The surface this nanobody came to cover is mostly helical, with small and hydrophobic side chains bordered by acidic residues and loops. It belongs to a Mn-dependent transcriptional regulator of the DtxR family from Halopenitus malekzadehii. All structures and binding outcomes here were computed, not measured.

Target sequence: MSTLPEMERRGVHYLLAVAVLSDADDEERVPTGEIRSVLDVAPATVTEMVSKLDDRGLVDHEKYHGVTLTRHGDAIASDLAARVCVVSTYFESEFAAELDHRAAIDIAFTLPADGISTIREVTDSPCLDLCPEADGTAENRADR

Starting nanobody: EVQLVESGGGLVQAGGSLRLSCVASGIRTRIYMVAWYRQPPGNERDWVATISRSGTNYADSVKGRFTVSRDNAKNTLYLQMNSLEPEDTATYYCWDWFLGIWGQGTLVTVSS

The predicted pose of the binder on its target:
Amino acid sequence: MSTLPEMERRGVHYLLAVAVLSDADDEERVPTGEIRSVLDVAPATVTEMVSKLDDRGLVDHEKYHGVTLTRHGDAIASDLAARVCVVSTYFESEFAAELDHRAAIDIAFTLPADGISTIREVTDSPCLDLCPEADGTAENRADR
Amino acid sequence: EVQLVESGGGLVQAGGSLRLSCVASGIRTRIYMVAWYRQPPGNERDWVATISRSGTNYADSVKGRFTVSRDNAKNTLYLQMNSLEPEDTATYYCWDWFLGIWGQGTLVTVSS
Repeated sequence: MSTLPEMERRGVHYLLAVAVLSDADDEERVPTGEIRSVLDVAPATVTEMVSKLDDRGLVDHEKYHGVTLTRHGDAIASDLAARVCVVSTYFESEFAAELDHRAAIDIAFTLPADGISTIREVTDSPCLDLCPEADGTAENRADR
Repeated sequence: EVQLVESGGGLVQAGGSLRLSCVASGIRTRIYMVAWYRQPPGNERDWVATISRSGTNYADSVKGRFTVSRDNAKNTLYLQMNSLEPEDTATYYCWDWFLGIWGQGTLVTVSS
């Protein structure tokens, strides 16, 4: 089963927050205060989790100057974002159910890659066509 | 706290045009994936259009009449609605898939 690299479930939320706050055309670092605001968590918690992501090579944290995604982190975040899109869209279109965004992230993180593919195949909803492709591997983006 | 605020709704005659805006506030804006939905009176919310980093897409009922665009310098997402029909009457919402938040909505009424 093709899976995302191992990381804590909480770390996924932080990685995605950095990705959402990042501009692909902008070199500015994301201040930890913005991450804290989006996630509504304590400052010490942000510092701890960003440090773990840095240790994993997913972000580059410069103390007092903020956070950027590494190339590896960006690839993983893009795959996760695609999964979250599919899960959120599926629940809204098939069940008229609006998931809490934390729940959508947790479900998307837990599902295997073939679970995401199955949702796309068994659901006849044009909304799912809007979601980016989740390729299941950060390095294999040439298969677009 | 991050909020989405829609504006630009109003009363317009059939065949007319409106431009809706969606502004994200509370942090630097990013558009990873944001969608426009609409809720006609007494009906469920329908998807209208999506804009993401990879492009745009539209519901069949609005293709060729509606255009979604963004202005990152103004932290604003737009929905340009042309050739409006009475069936387009609805409250229009923007939705951010990552934050899981909706705007409060802006009412569009198309009279014939």

Residues are numbered sequentially along each chain, not by an antibody scheme. Each trial was compared with the incumbent, the best design up to that point.

## Trial 1: R30→K, Y32→M, S52→L

Two swaps fell in CDR1 and one in CDR2. The starting nanobody had no reliable pose, so the old residues had no known partners.

The trio was predicted to boost binding greatly and became the incumbent. K30 made a backbone-to-backbone hydrogen bond with target V20 and lay against S22, M32 rested on V20, and L52 covered A81 and A82. Flexible hydrophobic side chains plausibly suit these small residues, though no swap could be credited alone.

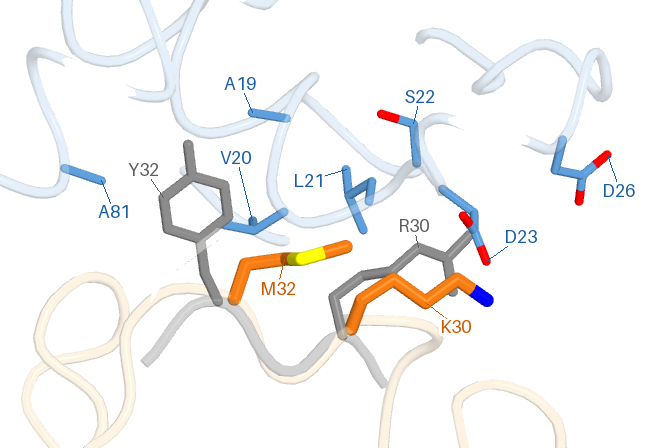
R30→K and Y32→M near target V20 and S22, with old side chains gray, new ones orange and target residues blue. Here and below, any dashes link polar atoms that lie close in one sampled model; only those that persist from model to model count as bonds in the text.

## Trial 2: G100→A

G100, in CDR3, only grazed target H101. Adding a methyl group was computed to be unfavorable. Alanine brushed target E98, L99 and H101, while binder I27 lost target V38 and binder W97 lost V84. The loop may need glycine's flexibility.

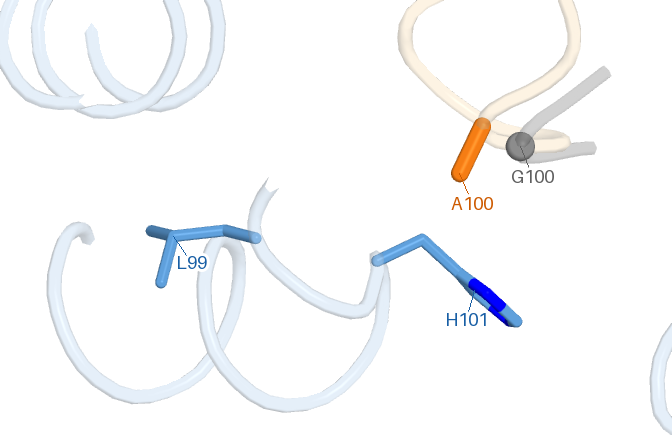
G100→A beside target L99 and H101.

## Trial 3: R28→T

In CDR1, R28 lay against target E34 and formed a salt bridge with it. Threonine was predicted to bind worse. It still hydrogen bonded to E34, but a short, neutral side chain was probably a poor substitute for the charge pair.

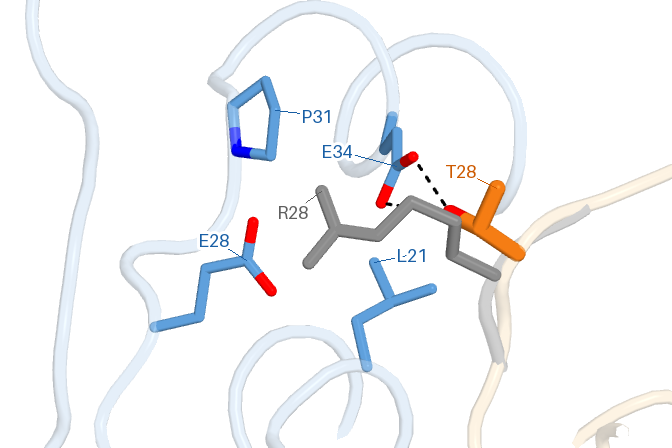
R28→T with target E28 and E34.

## Trial 4: K30→R, M32→Y, W97→V

Two swaps restored the original CDR1, where K30 and M32 both engaged target V20. The third shrank CDR3's W97, which covered target V84, C85 and S88 and hydrogen bonded to S88.

Predicted binding was about the same, and the incumbent stayed. R30 formed salt bridges with target D26 and E28, and Y32 added hydrogen bonds to the backbone of S22 and D23, but V97 reached only V84. Gains in one loop may have offset losses in the other.

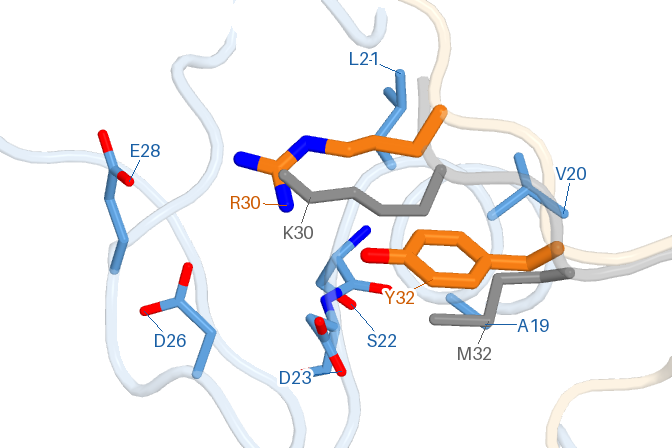
K30→R and M32→Y with target V20, S22, D23, D26 and E28.

## Trial 5: S54→T, N57→S

In CDR2, S54 had no lasting target contact, and N57 hydrogen bonded to the backbone of target P126.

The pair gave a predicted gain and was carried forward. T54 merely skimmed target S78, whereas S57 nestled against C127 and L130 and hydrogen bonded to D129 and the C127 backbone. Binder R45 also gained a salt bridge with target E98. Serine's close fit to the target loop is the likelier explanation, although it was not tested separately.

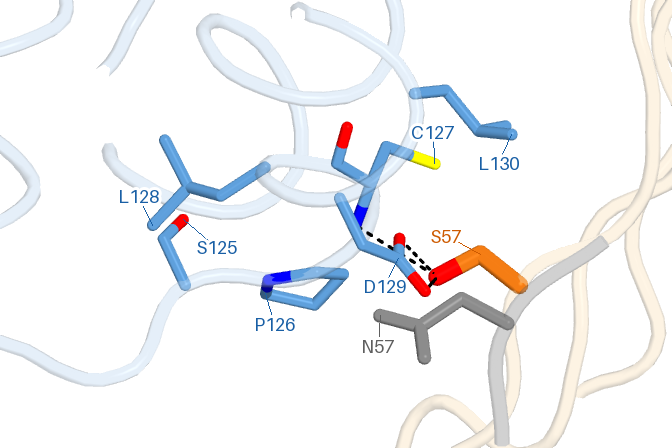
N57→S beside the target stretch from S125 to L130.

## Trial 6: L52→S, G100→D

L52 sat on target A81, A82 and L130, while G100 lightly touched H101. Together the swaps were expected to hurt badly, and no reliable pose remained. Removing a hydrophobic anchor or adding a carboxylate near an acidic surface could each have been responsible.

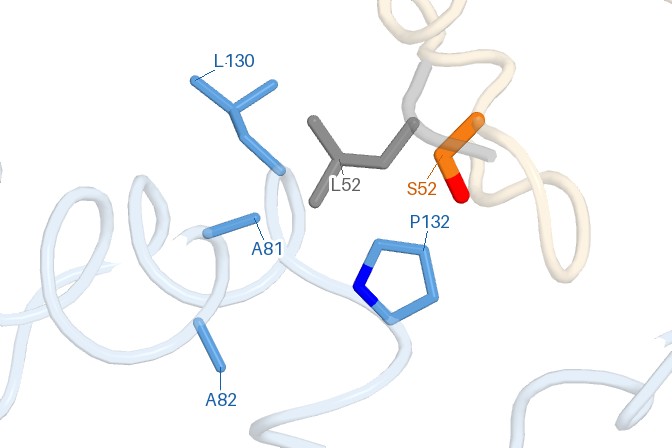
L52→S with target A81, A82 and L130.

## Trial 7: S57→I

S57 held hydrogen bonds to target D129 and the C127 backbone, and touched C127 and L130. Isoleucine was predicted to diminish binding sharply. It kept the packing but could make neither bond, suggesting that this loop needs a polar partner.

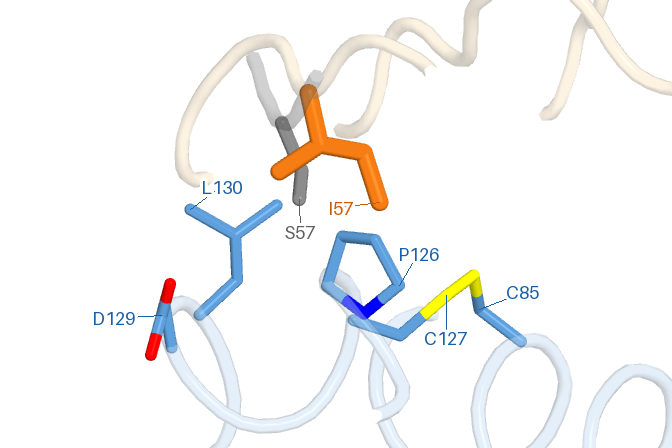
S57→I with target C127, D129 and L130.

## Trial 8: I31→L, G55→V, Y58→F

Neither I31 in CDR1 nor Y58 in CDR2 touched the target consistently, and CDR2's G55 just reached target L130.

The result was a predicted loss. V55 settled onto L130, L31 grazed target V20, and F58 found no partner. Framework residues Y37 and W47 lost target E92 and T89, respectively, which may have outweighed the added packing.

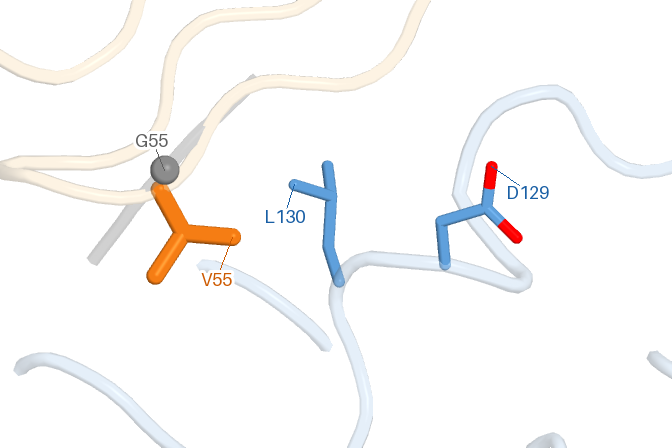
G55→V beside target D129 and L130.

## Trial 9: G55→V, Y58→F, W97→F

The same two CDR2 swaps, at positions with little or no target contact, came with a smaller ring in place of W97 on target V84, C85 and S88.

Computed binding was essentially unchanged, so none was kept. F97 retained all three neighbors without the S88 hydrogen bond, V55 met L130, and binder W95 gained target S88 and E92. Binder K30 lost its bond to V20. Helpful and harmful effects may have cancelled.

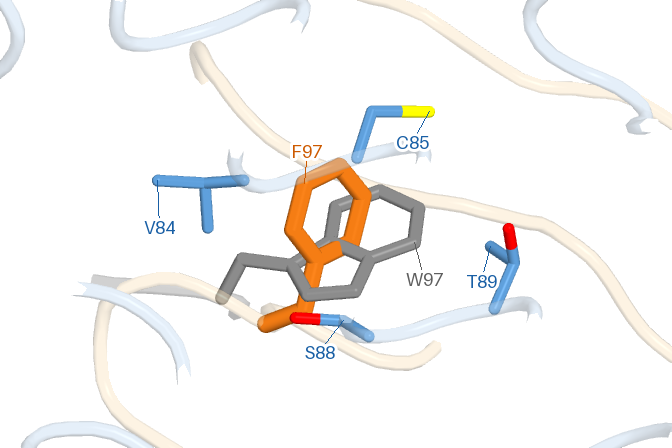
W97→F with target V84, C85 and S88.

## Trial 10: Y58→F

This swap removed only a hydroxyl from Y58, which had no stable target partner. It brought a large predicted loss. F58 made no steady contact either, yet binder K30, R45 and W47 lost interactions with target V20, E98 and T89, respectively. Local contacts do not explain why.

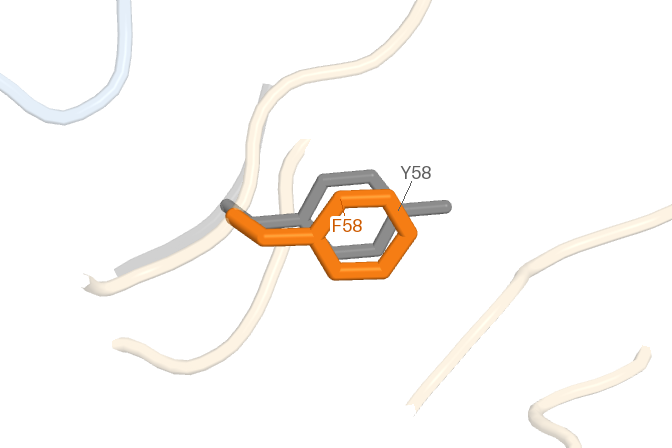
Y58→F, with no target residue close enough to be drawn.

## Trial 11: R28→L, M32→I, L52→Q

R28 now formed salt bridges with target E28 and E34, M32 rested on V20, and L52 covered A81, A82 and L130.

This design was predicted to bind far worse. I32 kept V20, but L28 only brushed target L21, and Q52 moved to C85 and L128, hydrogen bonding to the latter's backbone. Losing both the charge pairs and the alanine contacts probably contributed.

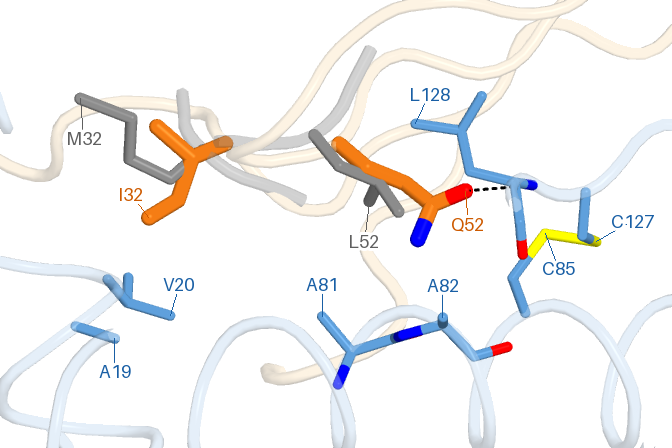
L52→Q and M32→I with target V20, A81, A82, C85 and L128.

## Trial 12: L52→F

An aromatic ring replaced the leucine on target A81, A82 and L130. The swap was expected to hurt. F52 kept A81 but turned to target A19, A77 and S78, while binder K30 lost its V20 bond and I27 left V38. Shape seemed to matter here as well as hydrophobicity.

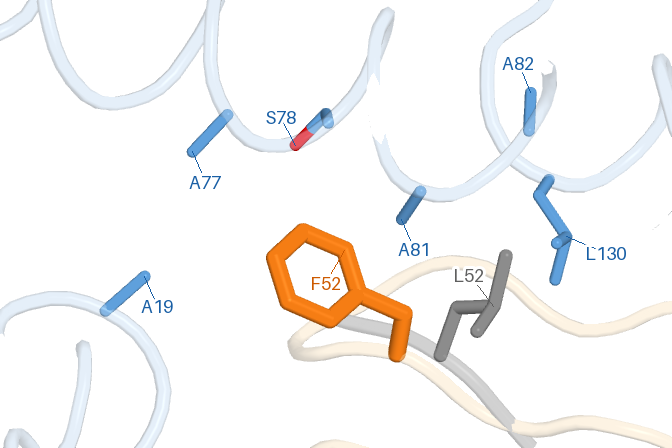
L52→F with target A19, A77, S78, A81, A82 and L130.

## Trial 13: R53→K, L99→A

CDR2's R53 formed a salt bridge with target D74 and a hydrogen bond to the A19 backbone. CDR3's L99 leaned on target V38.

The pair was computed to be unfavorable. K53 kept the salt bridge and touched A24 but lost the backbone bond, while A99 gave up V38 and only skimmed H101. Either arginine's extra hydrogen bonding or leucine's reach may have been missed.

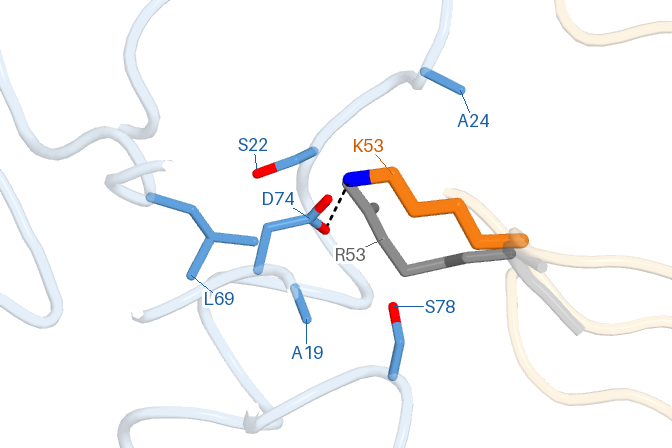
R53→K with target A19, A24 and D74.

## Trial 14: R28→S, L52→D

These swaps replaced the arginine paired with target E28 and E34 and the leucine over A81, A82 and L130.

They were predicted to diminish binding greatly. S28 hardly reached E34, and D52 only grazed target L128 and L130. The salt bridges were gone, and a carboxylate likely suited the hydrophobic patch poorly, but the two effects could not be separated.

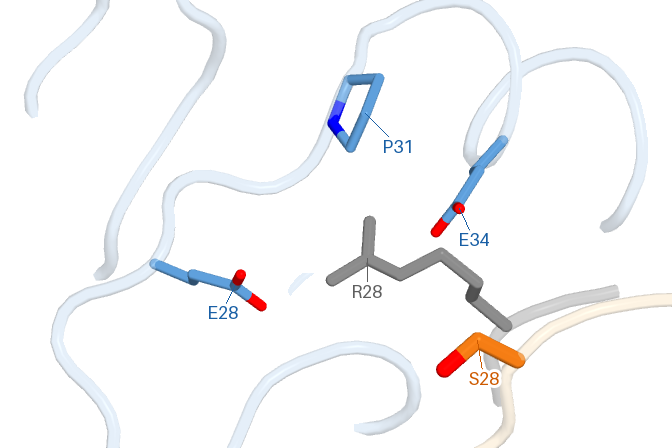
R28→S with target E28 and E34.

## Trial 15: W97→F

This time the only change was to W97, which lay across target V84, C85 and S88 and hydrogen bonded to S88.

Phenylalanine was predicted to bind better and became the incumbent. It kept all three neighbors without the hydrogen bond, and the pose shifted. Binder L52 gained target C85 and binder W95 gained S88 and E92, although several framework interactions were lost. The smaller ring may have let nearby residues settle against the helix. Its benefit may also have masked the cost of Y58→F in trial 9.

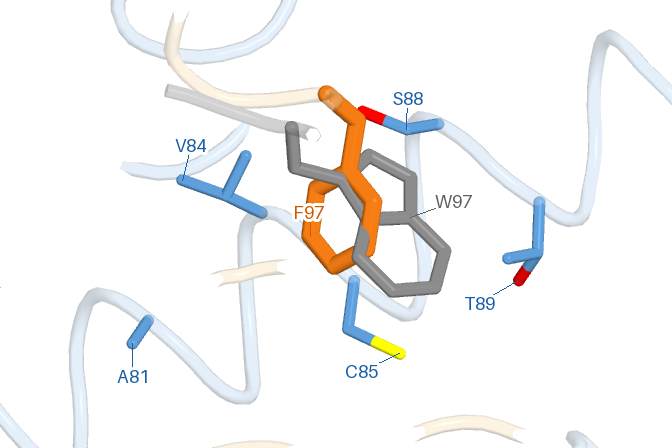
W97→F with target A81, V84, C85, S88 and T89.

## What this target wants

The best design carried R30→K, Y32→M, S52→L, S54→T, N57→S and W97→F. It was predicted to bind far better than the start, with a confidently modelled interface.

Final nanobody: EVQLVESGGGLVQAGGSLRLSCVASGIRTKIMMVAWYRQPPGNERDWVATILRTGTSYADSVKGRFTVSRDNAKNTLYLQMNSLEPEDTATYYCWDFFLGIWGQGTLVTVSS

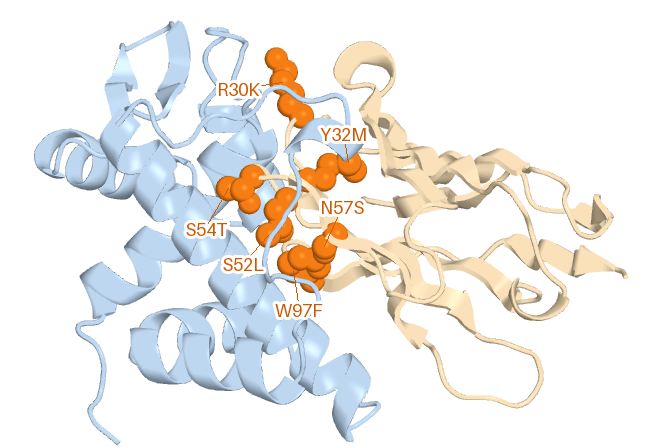
The final complex, with the target pale blue, the binder pale orange and side chains that differ from the start as orange spheres.

The predictions favor a hydrophobic center: leucine at binder position 52, against target A82, C85 and L130, and phenylalanine at 97, across V84, C85 and S88. Three binder residues that were never varied completed it, with M33 on target V20, A81 and V84, W95 on S88 and E92, and F98 on L16, A17, V20, V38 and I105.

Around that center, they favor polar partners: a small hydrogen-bonding residue at 57 for the backbone near target P126 and C127, arginine at 53 for D74 and the A19 backbone, and backbone pairing between position 30 and target V20. Arginine at 28 also fared best, though its salt bridges were not evident in the final pose.

The changes to avoid, by these predictions, are isoleucine at 57, an aromatic ring at 52 and loss of the charge at 28. Polar residues at 52 are suspect too, although they were tried only alongside other swaps. G100 and Y58 are best left alone, despite having little or no contact with the target.